The starting design was an 89-residue helical minibinder against CheY, a bacterial chemotaxis protein.

Target sequence: MSAGPHCSMLLVEDDPVDLDLILRALAPHIESDGIGIARDGEQVLAWVEHWEHGTHPPPQLILLDLKLPGIGGLEVLRRLRGSEPGRLIPVVVLTSSDEPRDIQAAYDLGANSYIVKPINYERFLEGLHQINRYWCRTNRPPS

Starting design: DEFEEAKEDFEEAIDEFVEEAEEDGDVDEEEVKEIADDAKKDVDEAEKLRKKLLSSGRVSPEVVTAFMMVVLALQFSRFLEKYRRFRNR

This is the structural model for those sequences.
Amino acid sequence: MSAGPHCSMLLVEDDPVDLDLILRALAPHIESDGIGIARDGEQVLAWVEHWEHGTHPPPQLILLDLKLPGIGGLEVLRRLRGSEPGRLIPVVVLTSSDEPRDIQAAYDLGANSYIVKPINYERFLEGLHQINRYWCRTNRPPS
Amino acid sequence: DEFEEAKEDFEEAIDEFVEEAEEDGDVDEEEVKEIADDAKKDVDEAEKLRKKLLSSGRVSPEVVTAFMMVVLALQFSRFLEKYRRFRNR
């Protein structure tokens, strides 16, 4: 577990390619030490124990992939919502599954939103590049 | 607002792709319009999600912005996927 003192977000994702892409999209906006990472369900449960014991602040938002090794993401969600700190944290499911049963199960278990990841890695890189390109090219002053 | 600027840039990119496709006389204009409309609908849904997260009072504006940039990147990649499949026929 490698979150800093300003835990903004917990990203639950096993795939190193998807992790890299999401971290690249987050990097201009959130300090990397504010992003916790869990690569499987057991690591999420370890985070919950730290929140319960007060050794780390809970995140403001959790991005949860349903396709995790070991304990699947729906079971992780169930356990999050069964814990006091996890009951209140917004959880957005971010997963490759578009199956109606998974969508319904996630909402039944208390997910706040459900987002289907693109299947095509190259198109995600292009999307990320386009957002960064336009934003960087629009040179606007702060305020 | 960073999200509003990215949203406007995304919508402009969609319009540029539509203009490029319309200049190519060998394209189905109705299919191009459907691809563009789907992308703009996705942008509207993203704005609804942003408002929901902000209104919850549990997530700071900085975290909402960061997350919504991920959402916009995902939506733009979906648009590009549909457009590239269309162009490769």

Everything said here about structures and binding comes from computed predictions, not from measurement.

The binder's third helix made most of the interface. Its V63, F67, V70, A73 and L74 lay along a largely hydrophobic target surface that included L26, L61, L63, I115, F124 and L128, while its E81 and R84 approached target R123. In the preceding loop, binder S60 hydrogen-bonded to target Q60. Each design below was compared with its parent sequence, the best one up to that point.

## Design 1

V70->L lengthened a third-helix residue that rested against target A25 and L26. The design scored above the starting sequence and became the parent. Leucine kept both contacts and also reached target I22 and F124, probably filling hydrophobic space that valine left open.

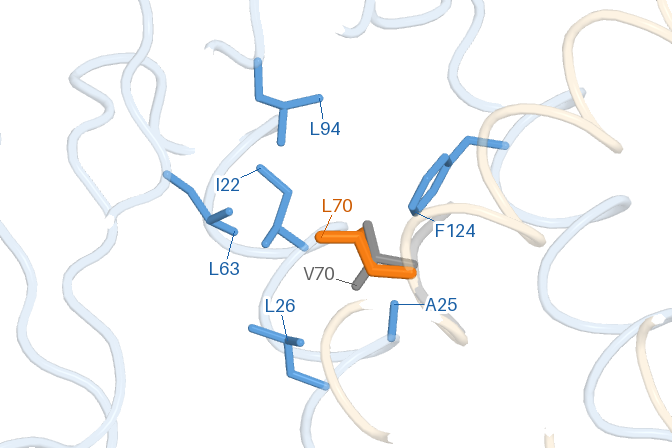
V70->L near target I22, A25, L26 and F124, with the old side chain gray, the new one orange and target residues blue. Only one of the repeated predictions is pictured each time, with dashes for its possible hydrogen bonds; only those that persist from model to model count as bonds in the text.

## Design 2

V71->N put an amide in place of a third-helix valine that only grazed target I115. Predicted binding was essentially unchanged, and the parent stayed. Asparagine grazed the same residue, suggesting that little depended on this contact.

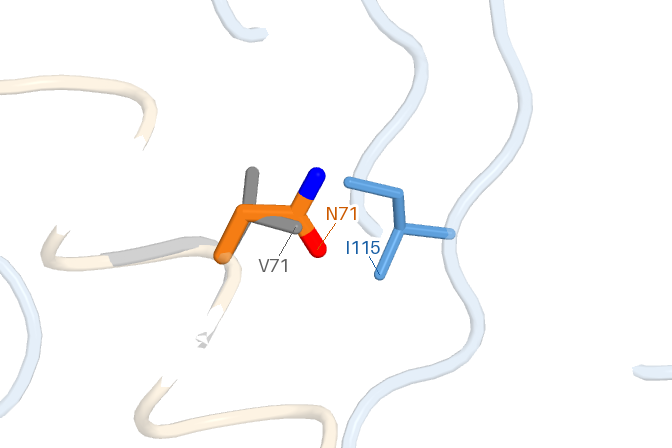
V71->N beside target I115.

## Design 3

L53->K + L70->F changed a second-helix leucine that brushed target P90 and the leucine lying against target I22, A25, L26 and F124. The pair scored far below the parent sequence. F70 traded target L26 for L94, and K53 made only glancing contacts. The ring may have fitted poorly, or the lysine's charge may have been unwelcome near target P90 and V92.

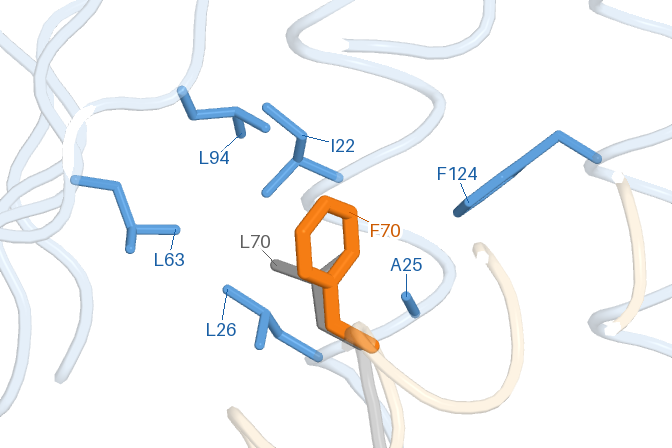
L70->F among target I22, A25, L26, L94 and F124.

## Design 4

The swaps were A6->V + V59->T + F67->Y + F76->I. Binder A6 had skimmed target I131, V59 had touched Q60, F67 had sat against L61, L63, V92 and I115, and F76 had covered G127, Q130 and I131. Together they were predicted to impair binding and were dropped. V6 reached target W135, but T59 loosened from Q60 and I76 lost Q130. Y67 kept the old neighbours, possibly at the cost of burying a hydroxyl among hydrocarbons.

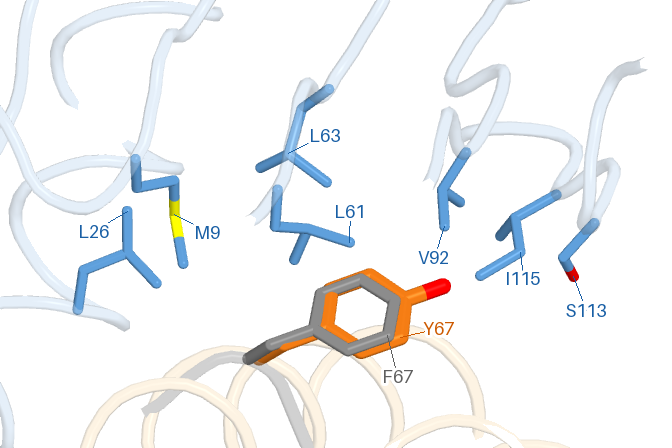
F67->Y facing target L61, L63, V92 and I115.

## Design 5

R58->Y + A66->H replaced a loop arginine touching target L88 and a third-helix alanine against target H29 and I30. The result fell far below the parent. Y58 still touched L88, and H66 hydrogen-bonded to target H29 and Y134. However, H66 lost I30, and hydrogen bonds from binder E2 and S60 disappeared, as if the larger side chain had shifted the binder.

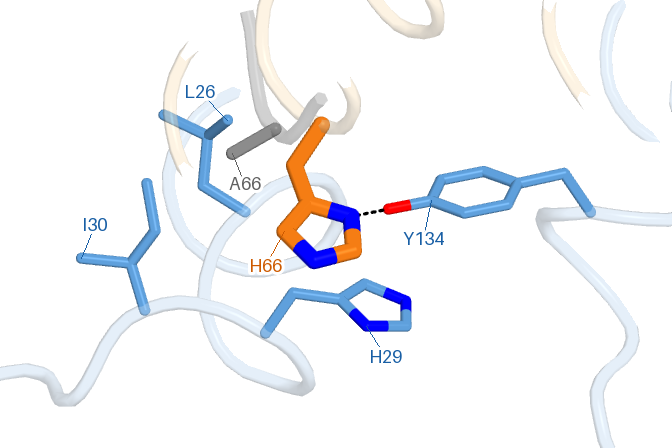
A66->H near target H29, I30 and Y134.

## Design 6

This design combined V32->A + L74->F + F76->Y + R84->D. Binder V32 had no lasting target contact, L74 met target P118 and F124, and F76 lay over G127, Q130 and I131. R84 formed a salt bridge with target E126 but sat close to the like-charged R123.

The combination was predicted to improve binding, and all four swaps were carried forward. F74 added target L94, I115 and K117, Y76 kept the old contacts, A32 stayed clear, and D84 formed a salt bridge with R123. Fuller packing and relief of repulsion are both plausible causes, though no swap was isolated.

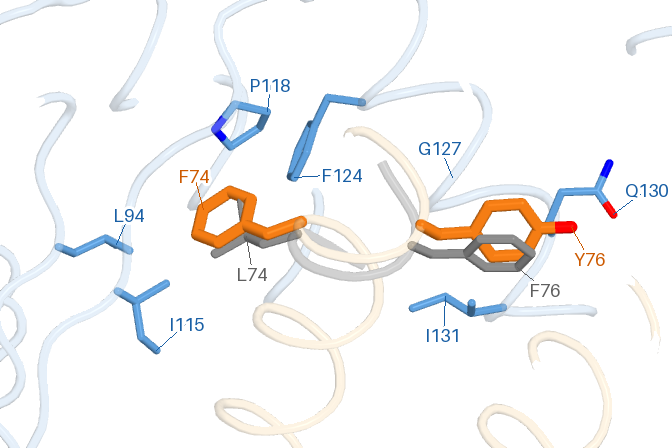
L74->F and F76->Y with target L94, I115, P118, F124, G127, Q130 and I131.

## Design 7

Next came R58->A + E62->A + F67->W + S77->E. Binder R58 had touched target L88 and P90, E62 had brushed H29 and I30, and F67 had faced L61, L63, V92 and I115. S77 had hydrogen-bonded to the backbone of target F124. The design scored far below the parent sequence, and its position on the target could not be predicted reliably. Crowding by tryptophan or a partly buried glutamate are possible explanations.

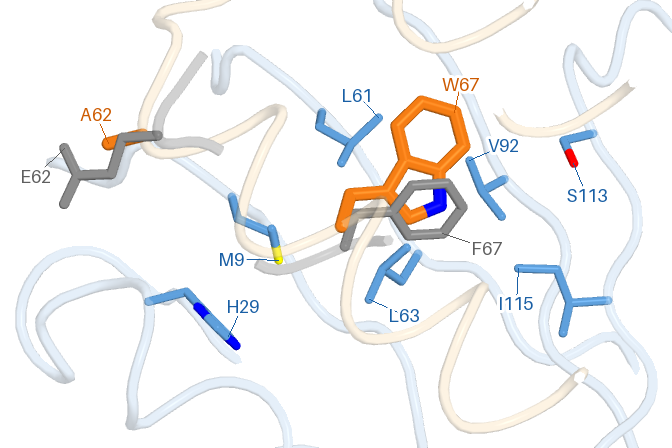
F67->W and E62->A with target H29, L61, L63, V92 and I115.

## Design 8

E2->S removed a first-helix glutamate that hydrogen-bonded to target H29. It scored level with the parent and was not kept. Serine touched target W135 instead, so the hydrogen bond appeared dispensable.

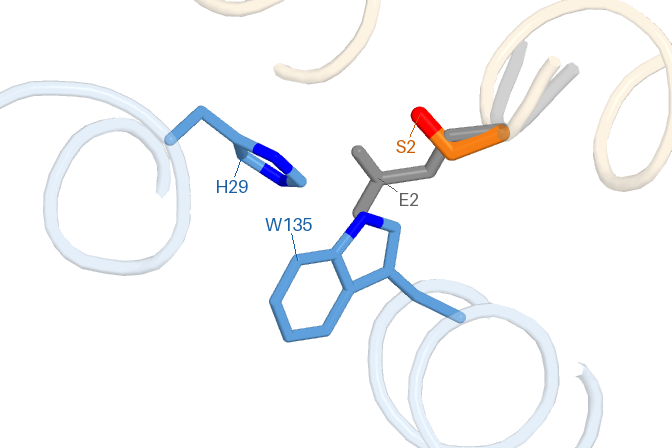
E2->S near target H29 and W135.

## Design 9

E2->R + V59->L + A73->K + E81->K altered the binder's contacts with, respectively, target H29, Q60, F124 and L128, and N120 and R123. The set was predicted to impair binding severely, and no dependable complex emerged. K73 would push a long, charged chain into a hydrophobic contact, and K81 would face the positive R123; either could have contributed.

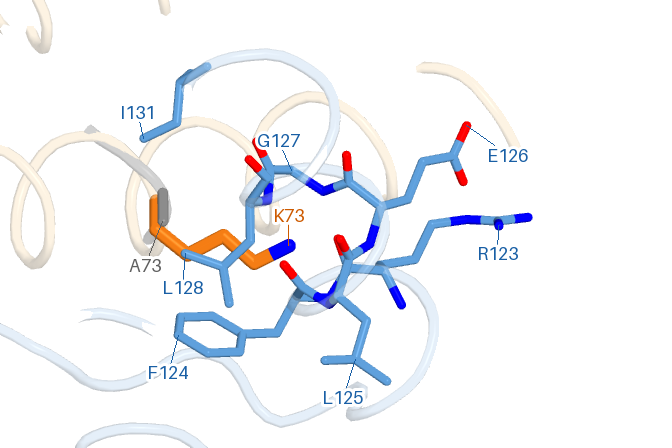
A73->K laid onto the parent's pose, near target F124, G127, L128 and I131.

## Design 10

In A6->M + E62->N + A66->V + Y76->S, the outgoing A6 touched target I131, E62 grazed H29 and I30, A66 sat against that same pair, and Y76 covered G127, Q130 and I131. This design ended far below the parent. M6 kept I131 and N62 still grazed H29, but S76 retained only G127. V66 added target L26 while binder V63, F67 and M69 lost contacts, hinting at a displaced helix.

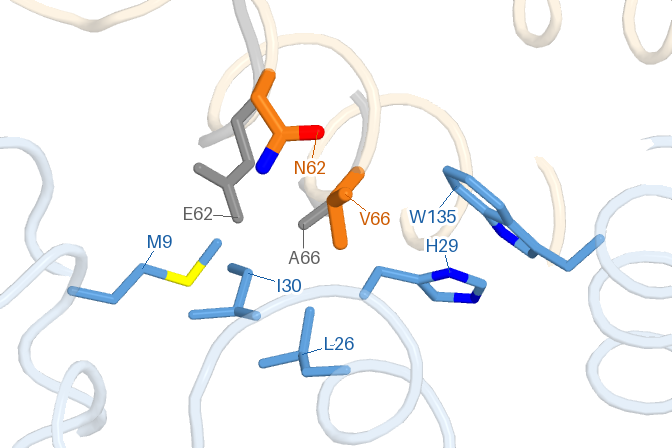
A66->V and E62->N near target L26, H29 and I30.

## Design 11

L70->V restored the original valine where leucine now touched target I22, A25 and F124. The reversal scored below the parent, so leucine stayed. Valine met only target A25 and L26, supporting the idea that leucine's reach mattered.

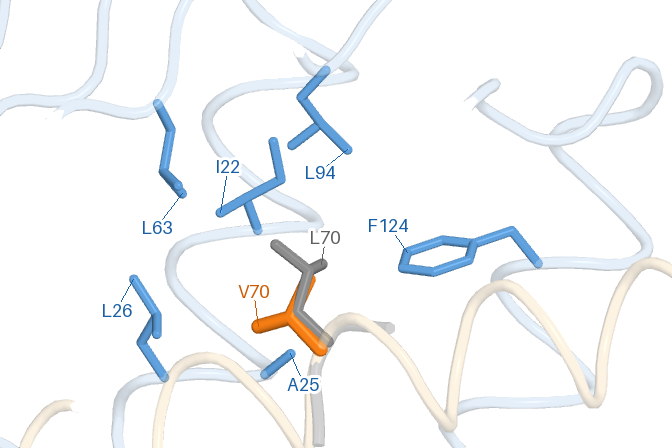
L70->V among target I22, A25, L26 and F124.

## Design 12

D84->S replaced the aspartate salt-bridged to target R123. Predicted binding held steady, and the parent was retained. Serine hydrogen-bonded to R123 while binder E81 took up a salt bridge with it, which may have compensated. A negative charge at 84 therefore seemed optional.

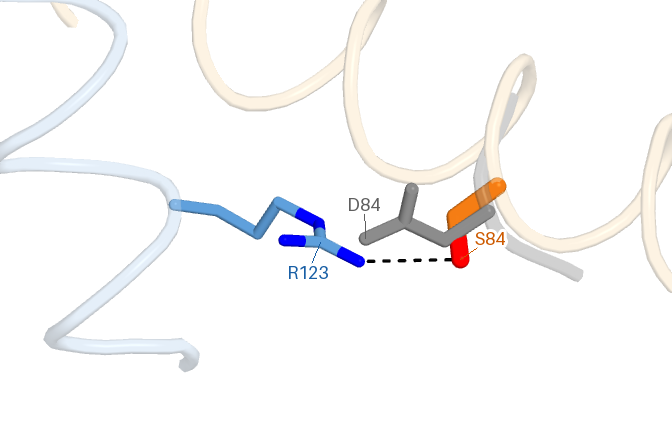
D84->S beside target R123.

## Design 13

A66->V, this time alone, enlarged the alanine facing target H29 and I30. It scored far below the parent sequence. Valine kept both contacts and added target W135, but binder V63 lost target L61, F67 lost I115, and E2 lost its hydrogen bond. Together with the histidine design, this suggests that a larger residue here disturbs how the helix sits.

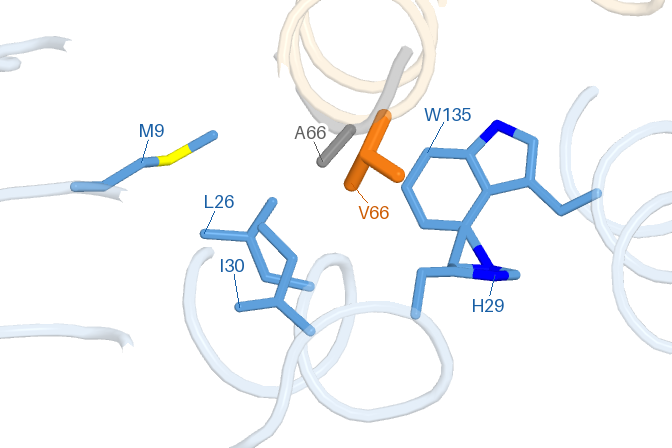
A66->V near target H29, I30 and W135.

## Design 14

E2->A + F67->A removed the hydrogen bond to target H29 and the ring lying against target L61, L63, V92 and I115. The pair was predicted to improve binding and became the new parent. A2 had no persistent contact, and A67 touched only L61. Binder V59, E62 and T65 gained target P90, I30 and H29, respectively, although V63 and L70 lost some contacts. Losing the ring may have let the helix settle differently. The neutral E2->S result points toward position 67, but F67->A was never tested alone.

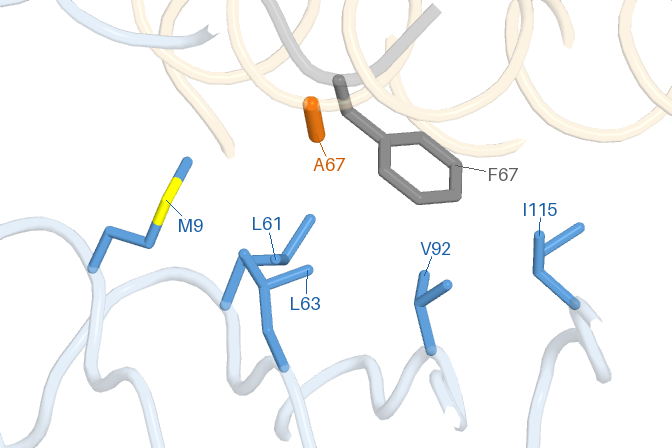
F67->A facing target L61, L63, V92 and I115.

## Design 15

Q75->R + F86->L changed a glutamine skimming target I115 and a phenylalanine away from the interface. The design scored about even with the parent and was set aside. R75 hydrogen-bonded to the backbone of target Y114, and L86 stayed clear. Binder A6, M69 and L72 lost target I131, perhaps offsetting any gain.

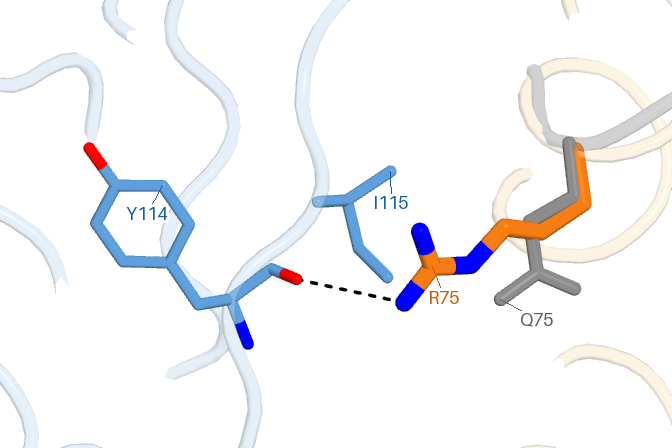
Q75->R beside target Y114 and I115.

## Design 16

E8->K reversed a first-helix charge that had no regular target partner. It made no appreciable difference to predicted binding, and glutamate stayed. Lysine found no partner either, as expected outside the interface.

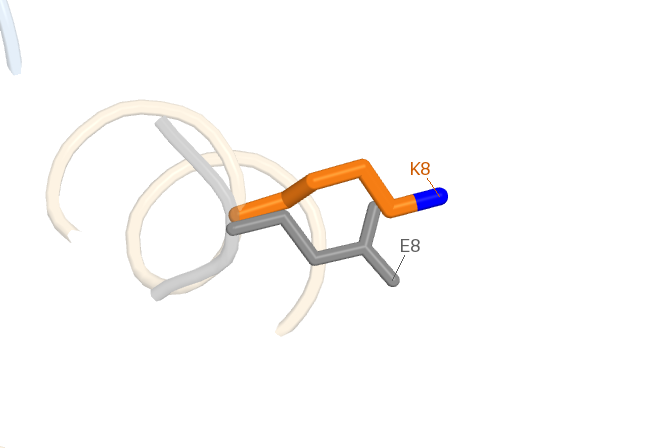
E8->K, with no target residue close enough to draw.

## Design 17

The swaps were S60->E + L70->N + L72->Y + E81->R. Binder S60 had hydrogen-bonded to target Q60, L70 had touched I22 and L26, and L72 had met I131. E81 had lain against target R123 and hydrogen-bonded to the backbone of I119 and N120. The design scored far below the parent, with its docking left uncertain. A polar residue in the hydrophobic centre and a positive charge beside R123 are likely liabilities, though their effects cannot be separated.

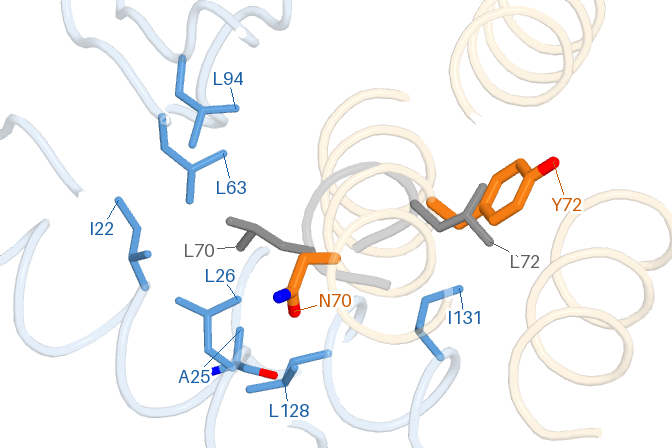
L70->N and L72->Y laid onto the parent's pose, near target I22, L26, L128 and I131.

## Design 18

S77->Q + E81->Q replaced two residues that hydrogen-bonded to the target backbone, S77 at R123 and F124, and E81 at I119 and N120. The pair scored on a par with the parent and was not adopted. Q77 kept the bond to R123 and leaned against it and F124, while Q81 made only light contact. The added packing may have balanced the lost bonds.

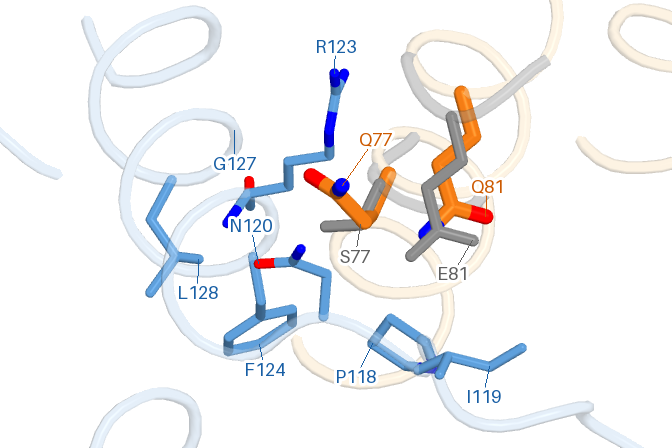
S77->Q and E81->Q near target P118, I119, N120, R123 and F124.

## The final design and the target's preferences

Design 14 was the best overall. It scored far above the starting design, had a confidently predicted interface, and carried E2->A + V32->A + F67->A + V70->L + L74->F + F76->Y + R84->D.

Final sequence: DAFEEAKEDFEEAIDEFVEEAEEDGDVDEEEAKEIADDAKKDVDEAEKLRKKLLSSGRVSPEVVTAAMMLVLAFQYSRFLEKYDRFRNR

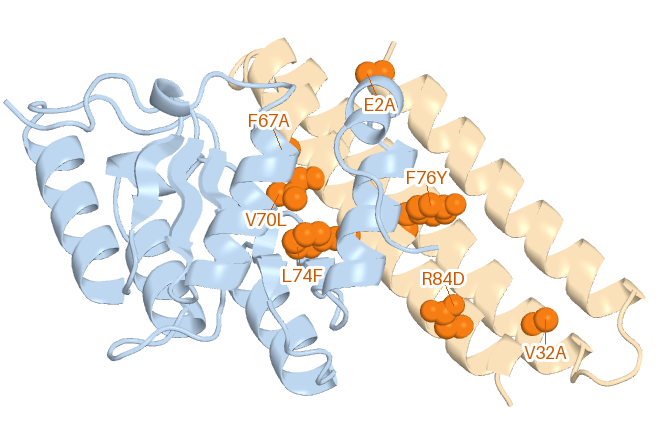
The final complex, with the target pale blue, the binder pale orange and side chains differing from the start as orange spheres.

The predictions favor a third helix with large hydrophobic side chains at selected positions and small ones between them. The firmest evidence is for leucine over valine at binder position 70, reaching target I22, and for alanine over valine at 66, against target H29 and I30. Results from combined swaps also favor phenylalanine at 74, spanning target L94, I115, P118 and F124, an aromatic ring at 76 over target G127, Q130 and I131, and alanine at 67 and 73.

At the edges, the favored designs kept binder S60 hydrogen-bonded to target Q60 and had acidic or neutral polar residues at 81 and 84, near target R123. Binder positions 2, 8 and 71 tolerated the swaps tested there alone. The predictions argue against added bulk at 66 and, less directly, against larger rings at 67, polar or charged side chains at 70 and 73, and positive charge facing target R123.